User: The target is Apoptosis inhibitor 5, with this sequence: MAETSDDSPDVEKLYEYGERLNDAKDKFQHASDYEAILKATEEGSVKVKQLAAQLVPKFFKYFPTLSDRALNRHLELCEDDELGVRVQAIRGLPLLCKENPEHLPRIVDALGLLLLPAGETVERDAVHKALMTLLRRDIKSEFFCDG

The starting antibody Fv, numbered sequentially along its heavy (H:) and light (L:) chains, is: VH: QVQLVQSGAEVKKPGASVKVSCKASGYSFSKRRISWVRQAPGQGLEWMGVIFNGNLTFYAQKLQGRVTMTTDTSTSTAYMELRSLRSDDTAVYYCARQGIRYFGVWGQGTTVTVSS VL: DIQMTQSPSSLSASVGDRVTITCRASEDVSYYLSWYQQKPGKAPKLLIYAVDTLKTGVPSRFSGSGSGTDFTLTISSLQPEDFATYYCQQLRPPITFGQGTKLEIK

Reply: All structures and binding effects here are computed predictions, not measurements.

User: Is H:G99H/L:T53E a better binder than the starting design?

Reply: Yes, it is predicted to be better, and becomes the baseline. H:G99 only grazes target E79, whereas histidine rests against it. L:E53 keeps threonine's hydrogen bond to target N72 and also packs against that residue. H:R33 trades its salt bridge with target E79 for a hydrogen bond to the L113 backbone. Fuller packing may explain the gain, though neither substitution is isolated.

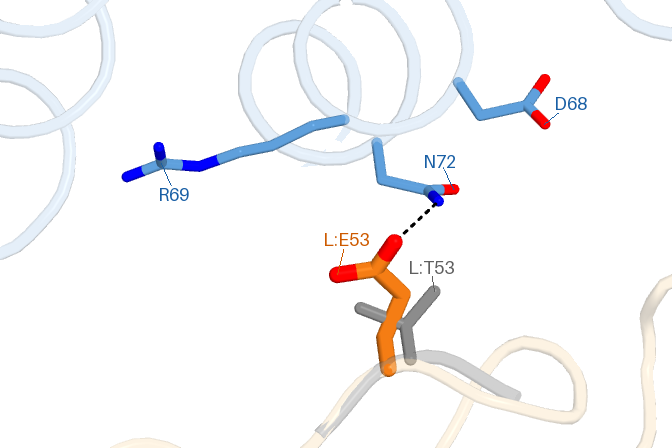
L:T53E beside target D68, R69 and N72, with the old side chain gray, the new one orange and target residues blue. The close-ups each come from a single predicted structure, whose polar contacts are dashed; only those that persist from model to model count as bonds in the text.

User: Would H:S28D/H:I100V leave binding unaffected?

Reply: No, predicted binding drops sharply, so the baseline stays. The mutant cannot be placed reliably on the target. H:I100 lies against target E79, A110 and L113, and the shorter valine may underfill that space. Aspartate at H:28 could also be repelled by nearby target D81.

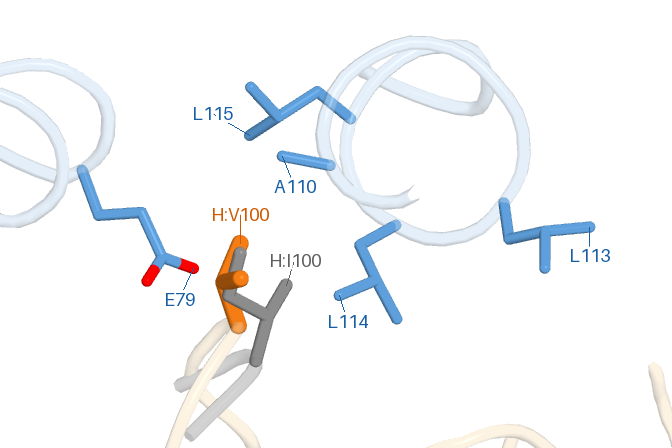
H:I100V with target E79, A110, L113, L114 and L115.

User: How does H:R101L/L:E53M bind compared with the baseline?

Reply: It is predicted to bind more tightly, and both substitutions carry forward. H:R101 bonds to target N72 and E76 but sits near the similarly charged R106. Leucine gives up those bonds and that repulsion while still touching target L75. L:M53 loses a hydrogen bond but lies along target R69, N72 and R73, and H:R33 regains its salt bridge. Nonpolar packing seems to suit this stretch of helix.

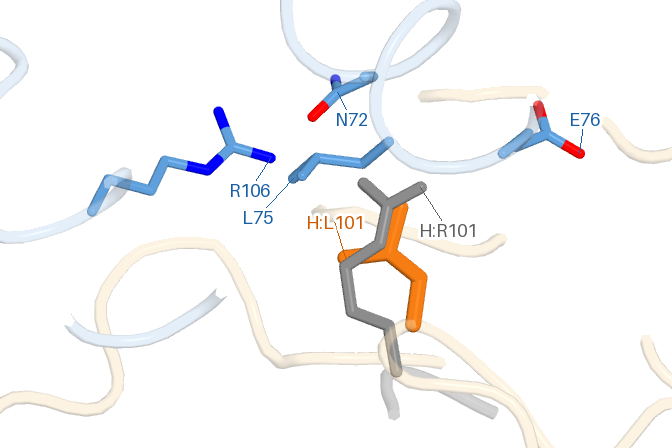
H:R101L with target N72, L75, E76 and R106.

User: Any binding benefit from H:F52L/H:L101Y?

Reply: None. It is a predicted liability and is dropped. Leucine at H:52 loses the ring's contacts with target L116 and P117. H:Y101 still touches target L75, but the hydrogen bonds from H:R33 to target L113 and from H:Y102 to target E76 disappear. The larger side chain may be displacing its neighbours.

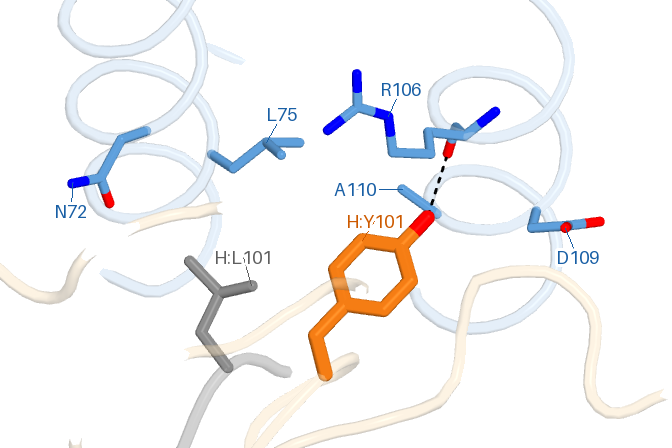
H:L101Y with target N72, L75, R106, D109 and A110.

User: Is H:K31E/H:Y102L a better binder than the baseline?

Reply: No, they are predicted to be on par, so the baseline holds. H:K31 has no stable partner, while glutamate forms a salt bridge with target R86. Leucine at H:102 gives up tyrosine's hydrogen bond and packing with target E76. The gain and loss may cancel.

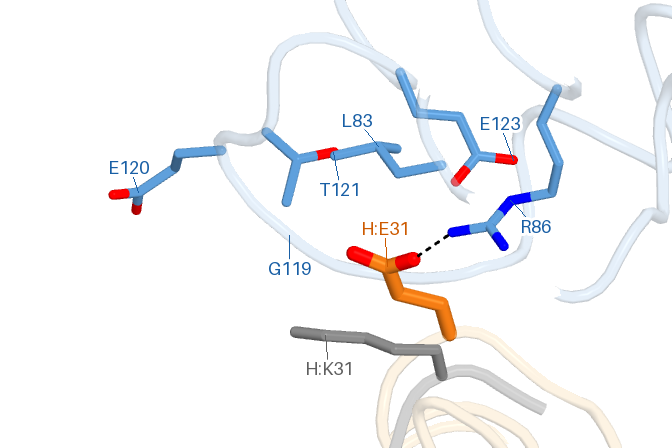
H:K31E with target L83, R86, G119, E120, T121 and E123.

User: Is it true that H:I100N/L:Y31Q makes no difference to binding?

Reply: No, binding is expected to drop, and neither substitution is kept. H:N100 preserves the backbone hydrogen bond to target E79 but loses isoleucine's contact with L113, as does L:Y32 nearby. L:Q31 replaces packing on target R106 with a hydrogen bond. A polar amide is probably a poor partner for the hydrophobic patch around target L113.

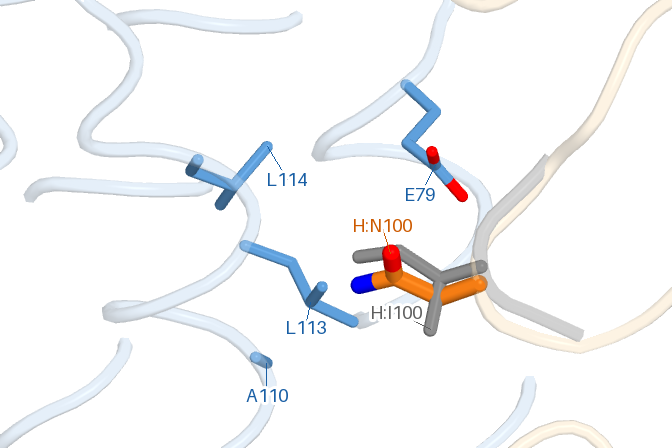
H:I100N with target E79, A110, L113 and L114.

User: Describe how H:R32G/L:Y49F compares with the baseline.

Reply: Modelled binding is tighter, making this the new baseline. H:R32 presses against target R86, positive against positive, and glycine removes that contact. In the framework, L:F49 loses tyrosine's hydrogen bonds to target R73 and E76 but keeps the ring against E76. Relief of repulsion plausibly outweighs the lost bonds, although the pair is only assessed together.

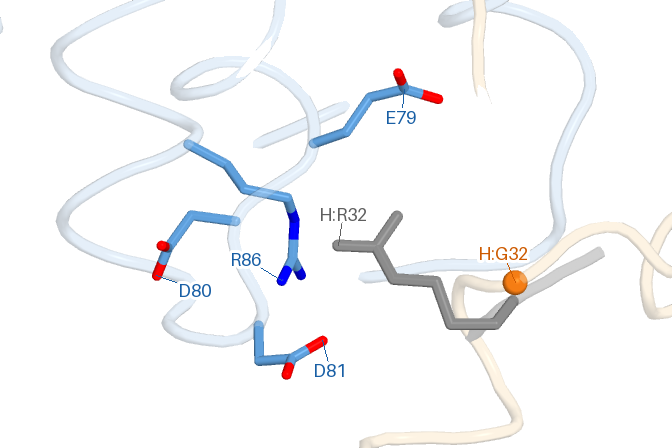
H:R32G with target E79, D80, D81 and R86.

User: Does L:F49L/L:T56K bring any benefit?

Reply: None. It is predicted to be far worse and is discarded. No dependable bound arrangement emerges. Leucine removes the ring lying on target E76, and lysine replaces a threonine that hydrogen-bonds to target E42 and touches E43. Lysine's charge ought to suit those glutamates, so shape may matter more here.

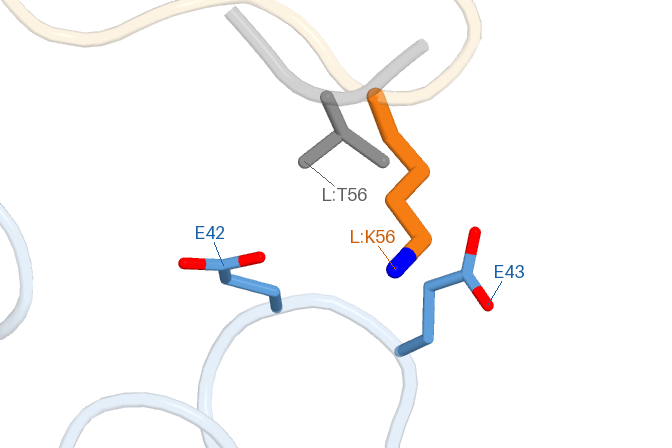
L:T56K with target E42 and E43.

User: Does H:Y102E/L:S30Y make a better binder?

Reply: No, it is a poorer one in the prediction, and the baseline stands. H:E102 puts a negative charge beside target E76, where tyrosine offers a hydrogen bond, so repulsion is a likely cause. L:K55 also loses its salt bridge to that glutamate. L:S30 only brushes target R106, and tyrosine there finds no lasting contact.

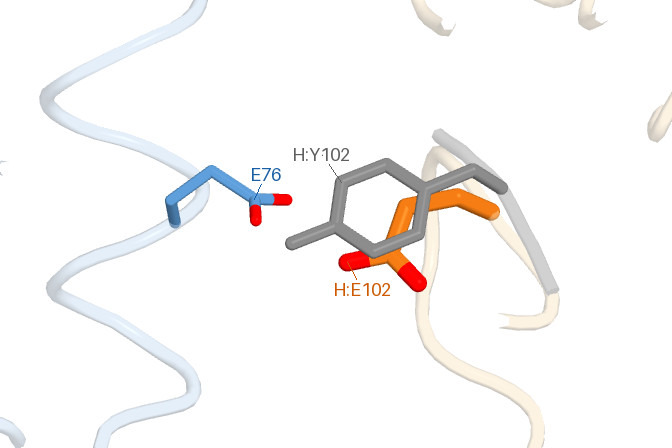
H:Y102E with target E76.

User: Would binding stay the same with L:Y31H/L:F49I?

Reply: No, computed binding falls steeply, so the pair is set aside. Its position on the target is too uncertain to read new contacts. L:Y31 hydrogen-bonds to target D68 and touches R106, while L:F49 covers E76. Both mutants with an aliphatic residue at L:49 fare badly, suggesting a need for the ring, though each carries a second substitution.

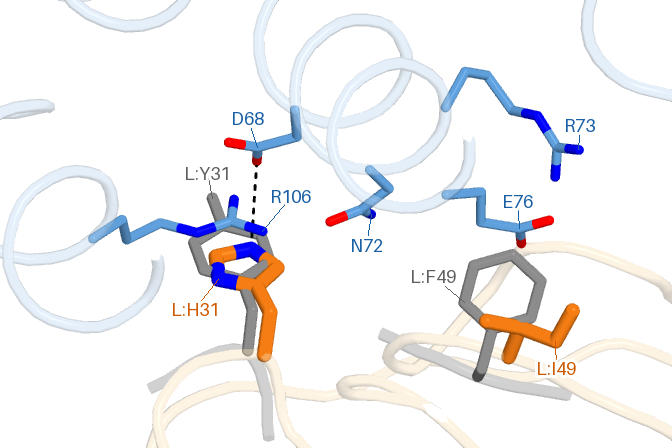
L:Y31H/L:F49I with target D68, N72, R73, E76 and R106.

User: How does H:L56D/H:Y102F bind relative to the baseline?

Reply: Much more weakly, by prediction, and it is not retained. No convincing complex forms in the model. Aspartate puts a charge where H:L56 meets hydrophobic target L116, and phenylalanine lacks the hydroxyl that bonds to target E76. Since the earlier H:Y102L mutant loses that bond without an overall penalty, H:L56D is the likelier cause, though H:K31E may compensate in that case.

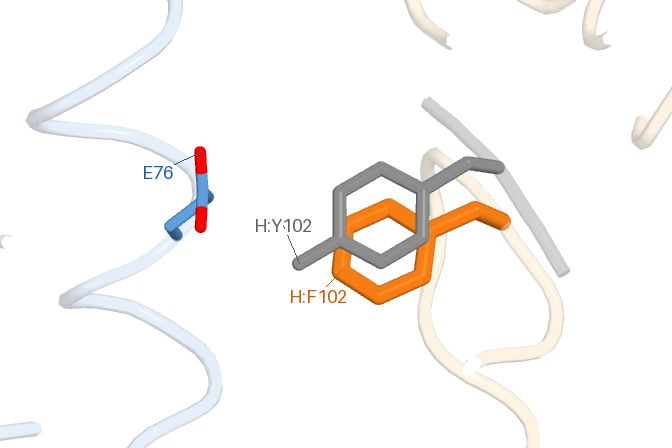
H:Y102F with target E76.

User: Is there anything to gain from H:R33T/H:Y102L?

Reply: No, it is a large predicted liability, leaving the baseline unchanged. Its binding mode is unresolved. H:R33 links two parts of the target, through a salt bridge to E79 and a hydrogen bond to the L113 backbone. Threonine is uncharged and probably too short for either. H:Y102L is tolerated alongside H:K31E, which points toward the missing arginine without proving it.

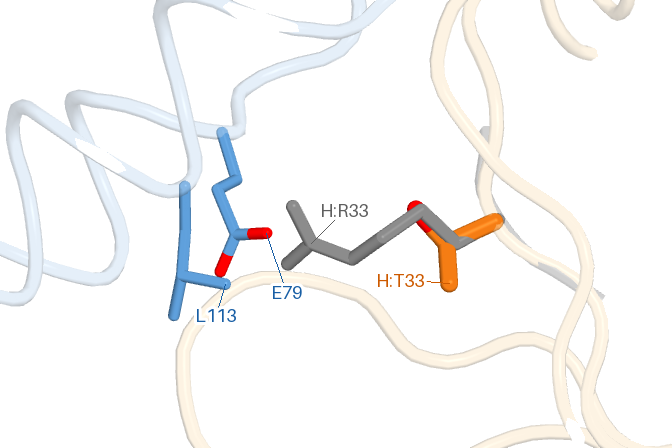
H:R33T, laid onto the earlier design's pose, with target E79 and L113.

User: Is H:F29Y/L:Y31V a better binder than the baseline?

Reply: Yes, it is predicted to be better, and takes over as the baseline. Neither residue at H:29 engages the target consistently. L:V31 gives up tyrosine's contacts with target D68 but stays against R106. Meanwhile H:F52 shifts from target P117 to L113, H:R97 bonds to the target E79 backbone, and H:H99 packs on E79 again. The binder may settle more snugly, but the direct contacts do not explain the gain.

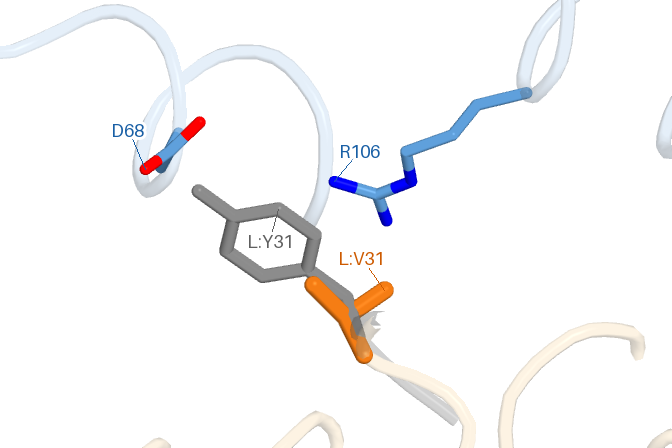
L:Y31V with target D68 and R106.

User: Is binding unaffected by L:Y32R/L:M53E?

Reply: No, predicted binding drops a long way, and the baseline remains. L:R32 turns tyrosine's hydrogen bond with target D109 into a salt bridge. L:E53 replaces methionine's packing on target R73 with another salt bridge and hydrogen-bonds to N72. These contacts look favorable and do not account for the loss. Glutamate at L:53 also appears in an earlier improved mutant, so suspicion leans toward L:Y32R.

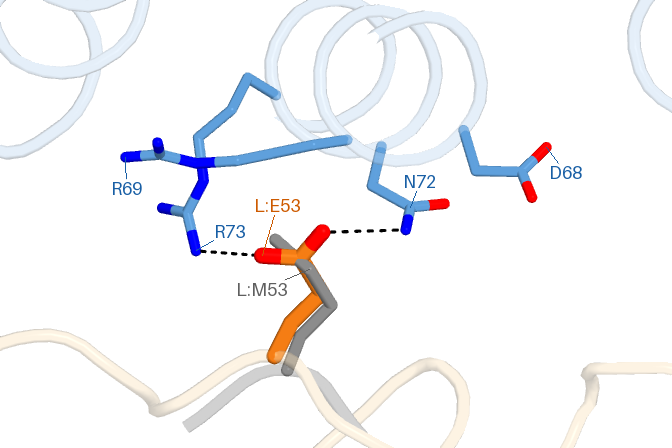
L:M53E with target D68, R69, N72 and R73.

User: Which design is best overall?

Reply: The one carrying H:F29Y/H:R32G/H:G99H/H:R101L and L:Y31V/L:Y49F/L:T53M. It is predicted to bind far better than the start, with moderate confidence in the modelled interface.

Its sequence is: VH: QVQLVQSGAEVKKPGASVKVSCKASGYSYSKGRISWVRQAPGQGLEWMGVIFNGNLTFYAQKLQGRVTMTTDTSTSTAYMELRSLRSDDTAVYYCARQHILYFGVWGQGTTVTVSS VL: DIQMTQSPSSLSASVGDRVTITCRASEDVSVYLSWYQQKPGKAPKLLIFAVDMLKTGVPSRFSGSGSGTDFTLTISSLQPEDFATYYCQQLRPPITFGQGTKLEIK

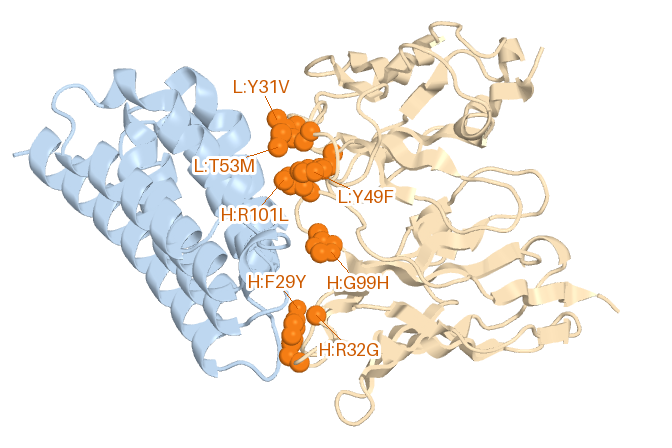
The whole final complex, with the target pale blue, the binder pale orange and side chains that differ from the start as orange spheres.

User: What does this target want from a binder?

Reply: The predictions favor a hydrophobic centre with well-placed polar contacts around it, although paired substitutions leave individual roles uncertain. Isoleucine at H:100 packs among target L75, A110, L113 and L114, flanked by leucine at H:101 and phenylalanine at H:52. Arginines at H:33 and H:97 pair with target E79 and D81, and histidine at H:99 rests on E79. Target E76 is met by the ring of L:F49, the hydroxyl of H:Y102 and the charge of L:K55. Methionine at L:53 follows the target helix from R69 to R73, valine at L:31 touches R106, and L:Y32 and L:T56 hydrogen-bond to D109 and E42.

The predictions argue against arginine near target R86 or R106, and against acidic residues beside target E76 or L116. They also disfavor a shorter or polar side chain at H:100, shortening H:R33, and removing the ring at L:49. Extra salt bridges do not reliably help, so they are a poor reason to sacrifice existing packing.